An isoleucine in a helical stretch of the target, an SCP2 domain-containing protein from a Planctomycetota bacterium, sits between a proline and an aspartate and faces a 79-residue, three-helix minibinder. All structures and binding outcomes here are computed, and none has been measured.

Target sequence: MSEELKEIFDNMKKRYRQGIIEKKTTYYFSLGDDADHKWTVTLSPKTCTVKKGKNENADCVLKTSPNLFKRMVYGKFRPGPIDFVMGKVKSNDPEKLKQLSKAFTLPN

Starting binder: DKKIERQARRFERKFRKFMEDAAKENGYDEKEYKKFRKKFLKLFKKALKENGLNEEKAEEKMIKLIEIMSEAGGFIASL

Co-folded model of the target and the binder:
Amino acid sequence: MSEELKEIFDNMKKRYRQGIIEKKTTYYFSLGDDADHKWTVTLSPKTCTVKKGKNENADCVLKTSPNLFKRMVYGKFRPGPIDFVMGKVKSNDPEKLKQLSKAFTLPN
Amino acid sequence: DKKIERQARRFERKFRKFMEDAAKENGYDEKEYKKFRKKFLKLFKKALKENGLNEEKAEEKMIKLIEIMSEAGGFIASL
């Protein structure tokens, strides 16, 4: 699992679109209780920095299981309101999650 | 409070199809559906309290929340 998550975040960085994000924004991905599965992504107008580890001061947090996250990334699961209500996917700012998607090219 | 519970019952009736459709799409059994319904209604009661028990404003907040959650769910396929 840890190796698969590393590959996801490393590839994410390669697809960053400069100029979309106007203000530095930090996202913390808490993918279960394993410290090795926690990732921090910092987006700025020019750069995308990907770092393993938690960030309790991040602007936006996504909490979900590592397996569910992987299924989302591979297009096998799309969370809906029920999944947020039931806590399968948690975020302090779902609107910022939406903005995240605009900053990356599609993985084609 | 009796007023909040009455307002929640009206909201439940209006959104029953939404809740049932969402649970069906996710393969929820009856026990899981009841838990979902309880949590969903709790969000509405919170919205009522935040809006001075104004039913229409609480409903508008719930609809907006549903939209945001739906839109947020699509972001990850872009990673």

Each mutant is made from, and compared with, the working design, meaning the best binder up to that point. Mutations are always in the binder.

The first mutant is K39R+I66E. Lys39, in helix 2, lies against target Val85 and Met86, and Ile66, in helix 3, against target Pro81. The predicted advantage goes to the starting design. Arg39 hydrogen-bonds to the backbone of Val85 and Met86, and binder Tyr28 gains a bond to target Asp83. Glu66 still meets Pro81, where a charge beside a nonpolar ring may cost more than these bonds return.

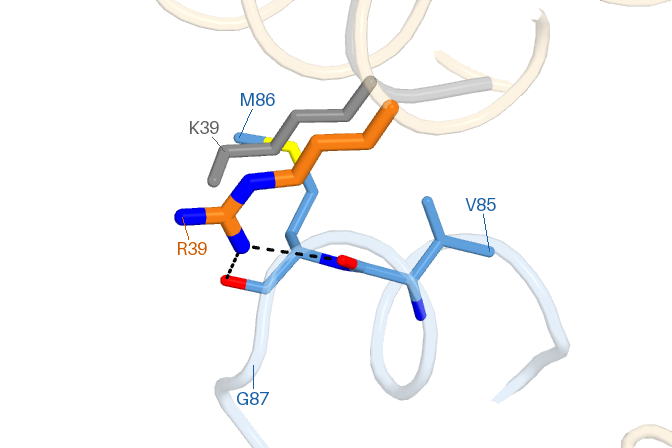
K39R near target Val85, Met86 and Gly87, with the old side chain gray, the new one orange and target residues blue. Dashes in these pictures mark polar contacts in a single prediction; the description keeps to bonds found in a majority of the models.

A23E+K35Q alters Ala23, which grazes target Ile82 from helix 1, and Lys35, which rests on target Met86. This mutant is predicted to bind more loosely than the working design. Gln35 keeps the Met86 contact, Glu23 has no lasting partner, and Tyr28 again reaches Asp83. The contacts do not explain the loss.

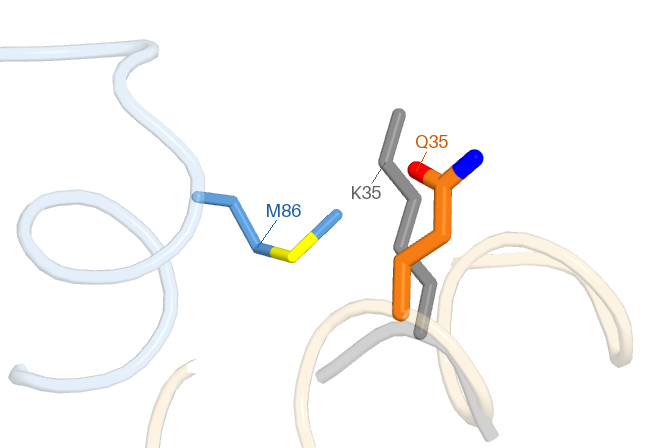
K35Q beside target Met86.

In N26Q+F40M, the original Asn26 only brushes target Ile82 and Asp83, while Phe40 sits on target Val85. The change is predicted to help binding, and the mutant becomes the working design. Gln26 packs on Ile82 and hydrogen-bonds to Asp83 and the backbone of target Arg78, probably because an extra methylene brings its amide within reach. Met40 keeps Val85, which binder Met69 now joins. Tyr28 again bonds to Asp83 and touches target Lys88. The two mutations share the credit.

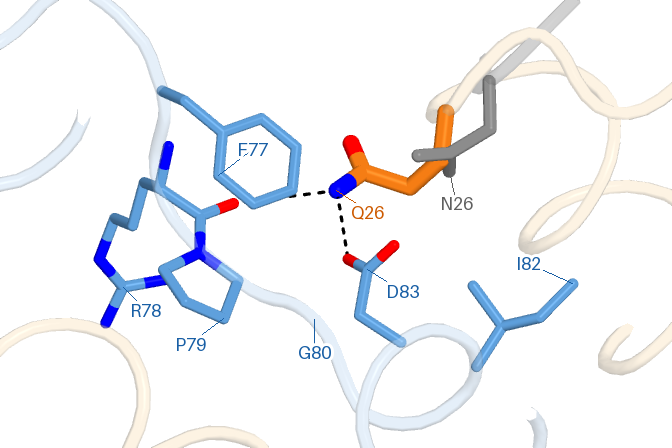
N26Q with target Arg78, Ile82, Asp83 and their neighbors.

F36Y+L79E changes Phe36, which covers target Ile82, Val85 and Met86, and the terminal Leu79, which lies on target Met12 and Phe69 and bonds through its backbone to target Arg15. The working design has a large predicted advantage. Tyr36 keeps the same partners, but Glu79 makes no steady contact, and binder Ser78 loses its own backbone bond to Arg15. A carboxylate likely suits this hydrophobic patch poorly, freeing the end of the chain.

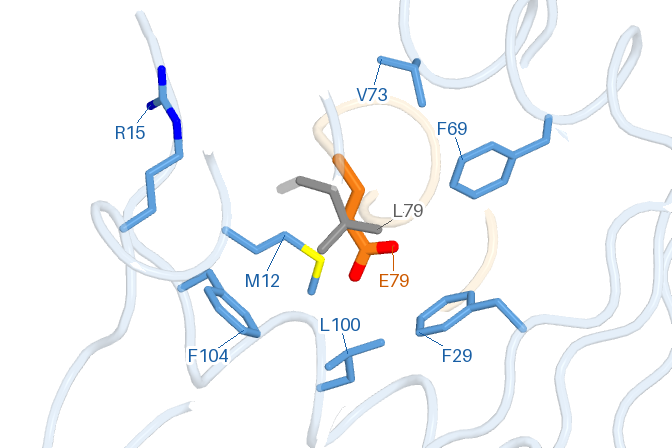
L79E with nearby target residues, including Met12, Arg15 and Phe69.

S70M+E71R replaces neighbors in helix 3. Ser70 touches target Pro81 and makes a backbone hydrogen bond to target Arg78, and Glu71 forms a salt bridge with target Lys98. Binding is expected to be far looser, and no reliable complex emerges. Arginine would put a positive charge against Lys98, and methionine may be too large for the serine's place, but neither explanation can be checked.

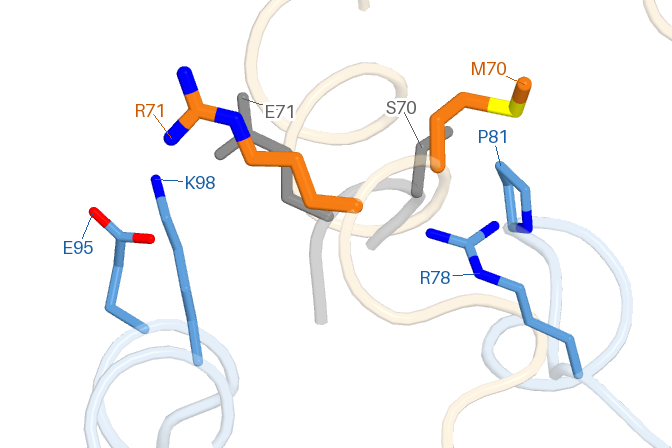
S70M+E71R, laid onto the working design's pose, near target Arg78, Pro81, Glu95 and Lys98.

K35L+E71H removes the lysine on target Met86 and the glutamate paired with target Lys98. The change greatly hurts predicted binding. Leu35 and His71 still touch those residues, but the salt bridge is gone. A mostly neutral histidine cannot supply the negative charge, which is the likelier cause, although Leu35 may contribute.

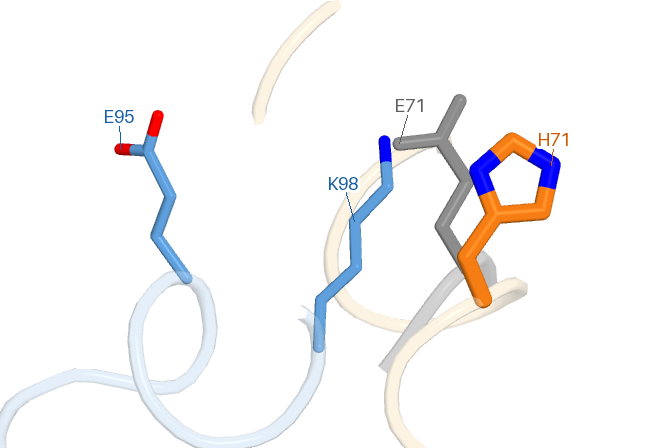
E71H near target Glu95 and Lys98.

F75A+I76L falls near the end of helix 3, where Phe75 contacts target Leu62, Leu97 and Leu100, and Ile76 contacts target Phe69, Met72 and Val73. The mutant has a large predicted advantage and becomes the working design. Ala75 lies against target Lys98, while Leu76 takes over Leu62 and Leu97 and also meets target Met72 and Pro79. Binder Ala72 gains Leu97, Ala77 gains target Arg78, and Leu79 gains Leu100, although Ser70 and Ser78 of the binder lose hydrogen bonds. Removing the ring plausibly lets the helix settle with leucine in the hydrophobic pocket, but the mutations are not tested separately.

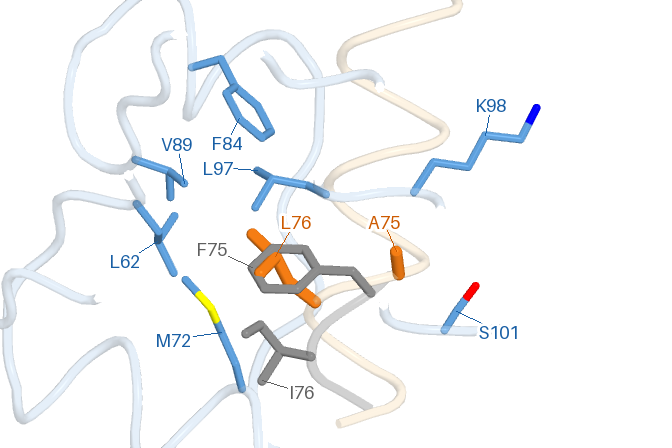
F75A+I76L among target residues including Leu62, Met72, Leu97 and Lys98.

E20K+A22E lies in helix 1, where Glu20 has no regular target partner and Ala22 touches target Ile82. Predicted binding is about the same, and the working design is kept. Lys20 also stays off the target. Glu22 spreads over target Gly80, Pro81 and Ile82 and bonds to the Ile82 backbone, while binder Met40 leaves Val85. Gains and losses may cancel.

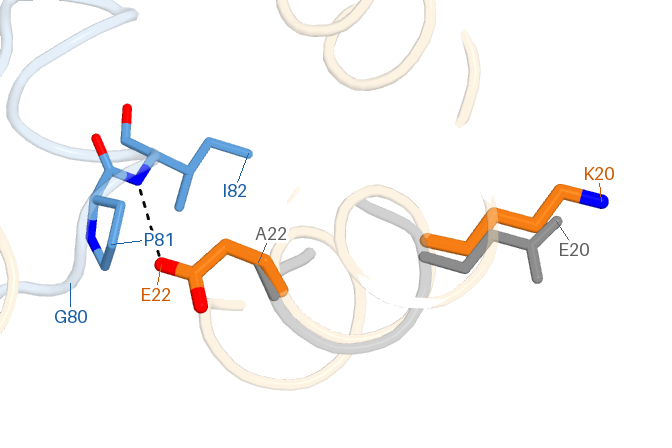
E20K+A22E with target Gly80, Pro81 and Ile82.

K35E+I66V revisits Lys35, on target Met86, and Ile66, on target Pro81. The change is neutral for predicted binding and is not adopted. Both new residues keep their partners, though binder Phe18 slips off Pro81. Tolerance of a charge reversal suggests that position 35 touches Met86 mainly through its carbon chain.

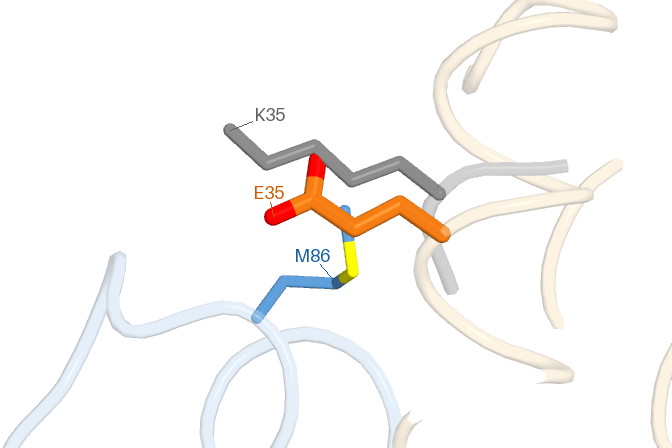
K35E beside target Met86.

I66V+E71D shortens both the isoleucine on target Pro81 and the glutamate that pairs with target Lys98 near target Glu95. The comparison is a predicted tie, so the working design stands. Val66 stays on Pro81, and Asp71 keeps the salt bridge without the close approach to Glu95. Alongside the arginine and histidine mutants, this suggests that charge matters more than length at position 71.

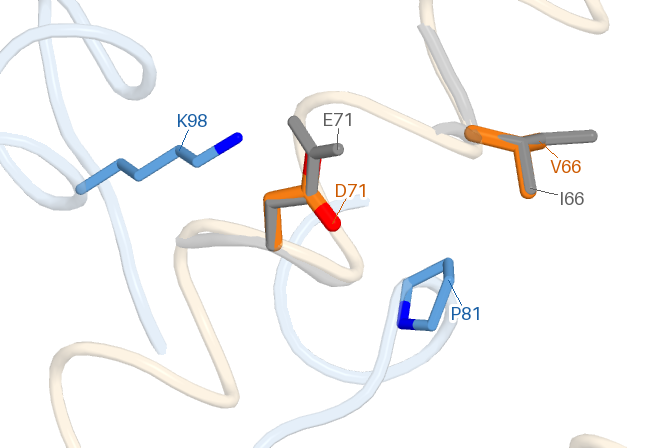
I66V+E71D with target Pro81 and Lys98.

A75Q+L76P replaces Ala75, against target Lys98, and Leu76, in the pocket lined by target Leu62, Met72, Pro79 and Leu97. The mutant is expected to bind far more loosely, and it cannot be placed on the target with confidence. Proline lacks the amide hydrogen a helix needs and has little reach, so it probably distorts helix 3 and vacates the pocket. Gln75 may add crowding.

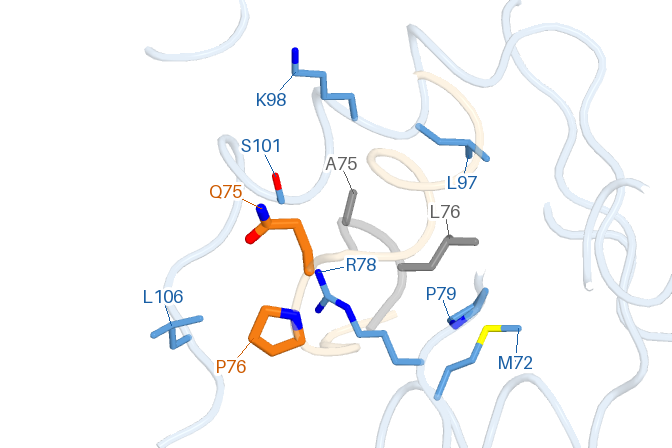
A75Q+L76P, laid onto the working design's pose, near target residues including Met72, Pro79, Leu97 and Lys98.

Q26K+L79V alters Gln26, bonded to target Asp83 and the Arg78 backbone, and Leu79, which lies on target Met12 and Leu100. The change hurts predicted binding. Lys26 retains the backbone bond and forms a salt bridge with Asp83. Val79 keeps Met12 and the backbone bond to target Arg15 but loses Leu100, so its shorter reach may be responsible.

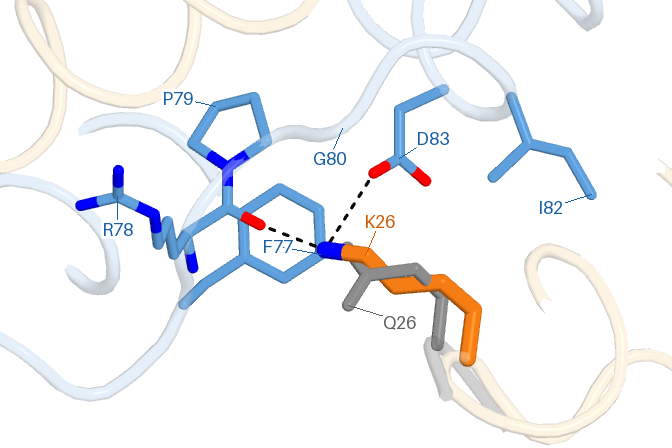
Q26K with target Arg78, Ile82, Asp83 and their neighbors.

In Y28F+A72L, the original Tyr28 reaches from a loop to target Ile82, Met86 and Lys88 and bonds to Asp83, while Ala72 sits against target Phe84, Pro94 and Leu97. The prediction strongly favors the working design. Phe28, lacking the hydroxyl, loses Asp83 and Lys88, and binder Gln26 loses its hydrogen bonds too. Leu72 trades Pro94 for target Lys98, perhaps because it is too bulky to sit as alanine does. Either mutation could be at fault.

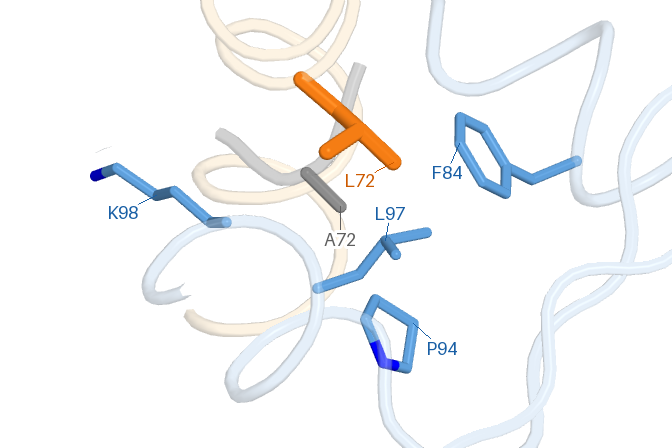
A72L among target Phe84, Pro94, Leu97 and Lys98.

F18A+A23L moves bulk along helix 1, from Phe18, on target Pro81, to Ala23, at the margin of target Ile82. Predicted binding is far looser. Ala18 no longer holds Pro81. Leu23 reaches Ile82, but binder Ala22 loses that contact and Gln26 loses its hydrogen bonds. Helix 1 seems to shift, and a new bond from Tyr28 to target Lys88 does not compensate.

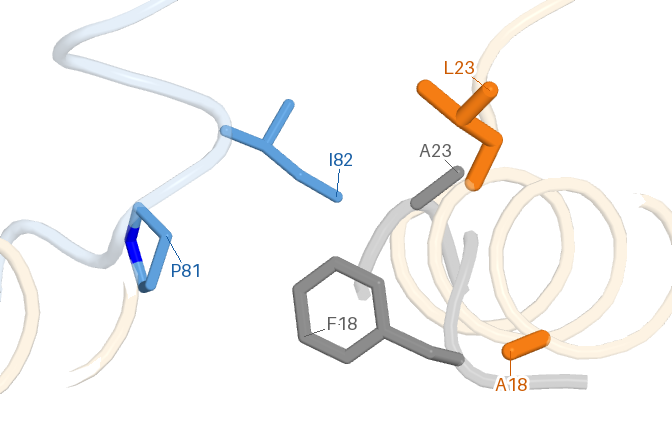
F18A+A23L near target Pro81 and Ile82.

Q26N+A75F restores two starting residues, replacing the glutamine bonded to target Arg78 and Asp83 and the alanine on target Lys98. The change greatly hurts predicted binding. Asn26 hardly reaches the target, and Tyr28 loses Asp83 and Lys88. Phe75 lies on Lys98 and target Ser101 instead of returning to the pocket, and Leu76 loses target Leu97. This fits a need for reach at position 26 and little bulk at 75, without separating the two.

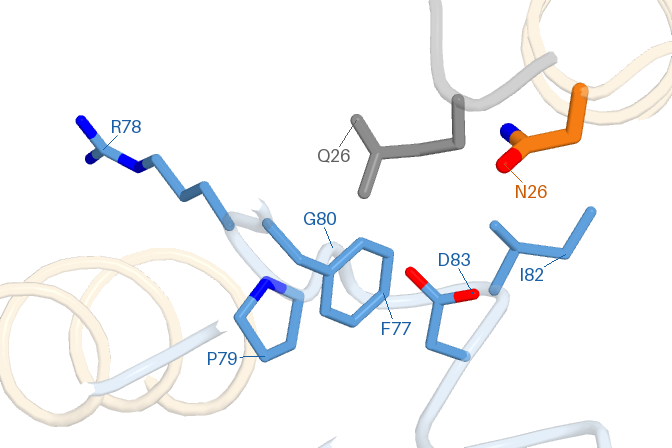
Q26N with target Arg78, Ile82, Asp83 and their neighbors.

A23L+G73N enlarges Ala23, which skims target Ile82, and Gly73, which lightly touches target Arg78, Pro79 and Phe84. The working design holds a large predicted advantage, and the mutant yields no dependable pose. Helix 3 may pass too close to the target here to admit asparagine, although Leu23 also appears in the earlier unfavorable F18A+A23L.

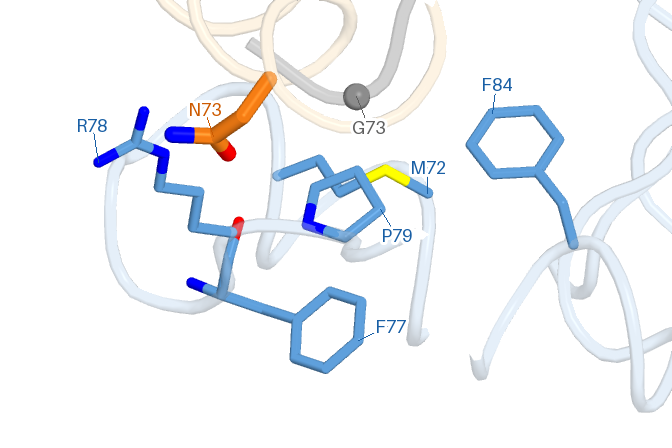
G73N near target residues including Arg78, Pro79 and Phe84.

A22K+A75E puts charges in place of the alanines on target Ile82 and Lys98. The mutant is expected to bind far more loosely. Lys22 scarcely meets Ile82. Glu75 hydrogen-bonds to target Ser101 and touches Lys98 without a salt bridge, while binder Ala72 loses target Phe84 and Leu97. The larger residue at 75 may lift helix 3, though Lys22 could share the blame.

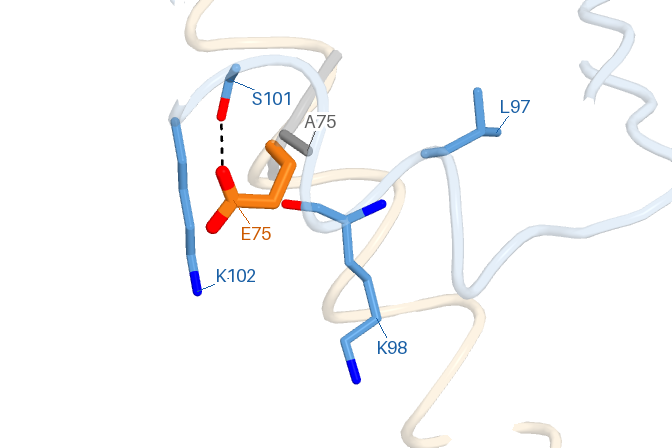
A75E among target Leu97, Lys98, Ser101 and Lys102.

Y28N+F36Y changes the aromatic residues over target Ile82 and Met86, of which Tyr28 also bonds to Asp83 and Phe36 also covers Val85. The change hurts predicted binding. Tyr36 again keeps its partners, whereas Asn28 retains only a slight touch on Ile82, and binder Gln26 loses its bond to the target Arg78 backbone. Loss of the ring and hydroxyl at 28 is the likelier cause, though Tyr36 is never tested alone.

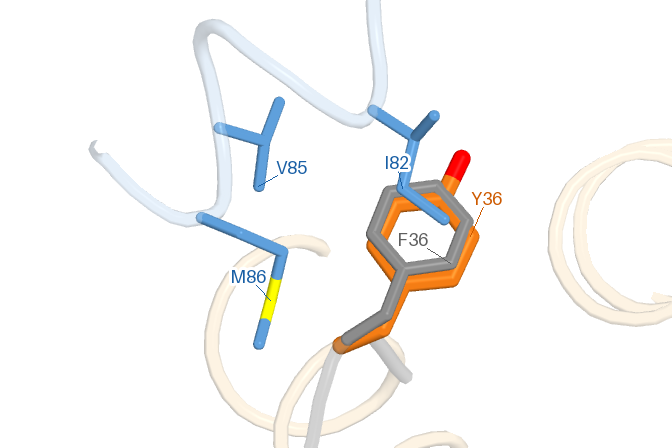
F36Y beside target Ile82, Val85 and Met86.

The best design overall is N26Q+F40M+F75A+I76L. It has a confidently modelled interface and is predicted to bind far better than the starting binder.

Final binder: DKKIERQARRFERKFRKFMEDAAKEQGYDEKEYKKFRKKMLKLFKKALKENGLNEEKAEEKMIKLIEIMSEAGGALASL

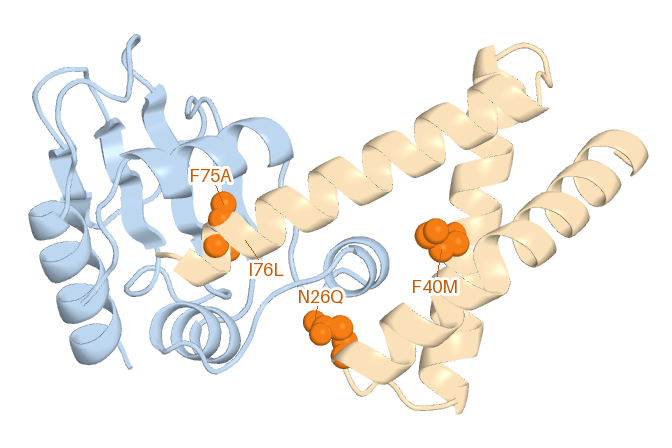
The final complex, with the target pale blue, the binder pale orange and side chains that differ from the start as orange spheres.

The predictions favor a binder that covers two hydrophobic regions and pairs with the polar groups at their edges, though every inference rests on paired mutations. Target Pro81, Ile82, Val85 and Met86 take nonpolar cover from binder Phe18, Tyr28, Phe36, Met40, Met69 and isoleucine or valine at 66, with Gln26 and the Tyr28 hydroxyl bonding to target Asp83. The pocket around target Leu62, Met72 and Leu97 favors leucine at binder position 76, with small residues at 72, 73 and 75. Target Lys98 calls for an acid at 71, and target Met12 and Leu100 for leucine at 79. Positions 20 and 35 tolerate charge reversal. The features to avoid are added bulk on the close face of helix 3, proline within it, loss of the acid at 71 or the tyrosine at 28, and a carboxylate at 66 or 79.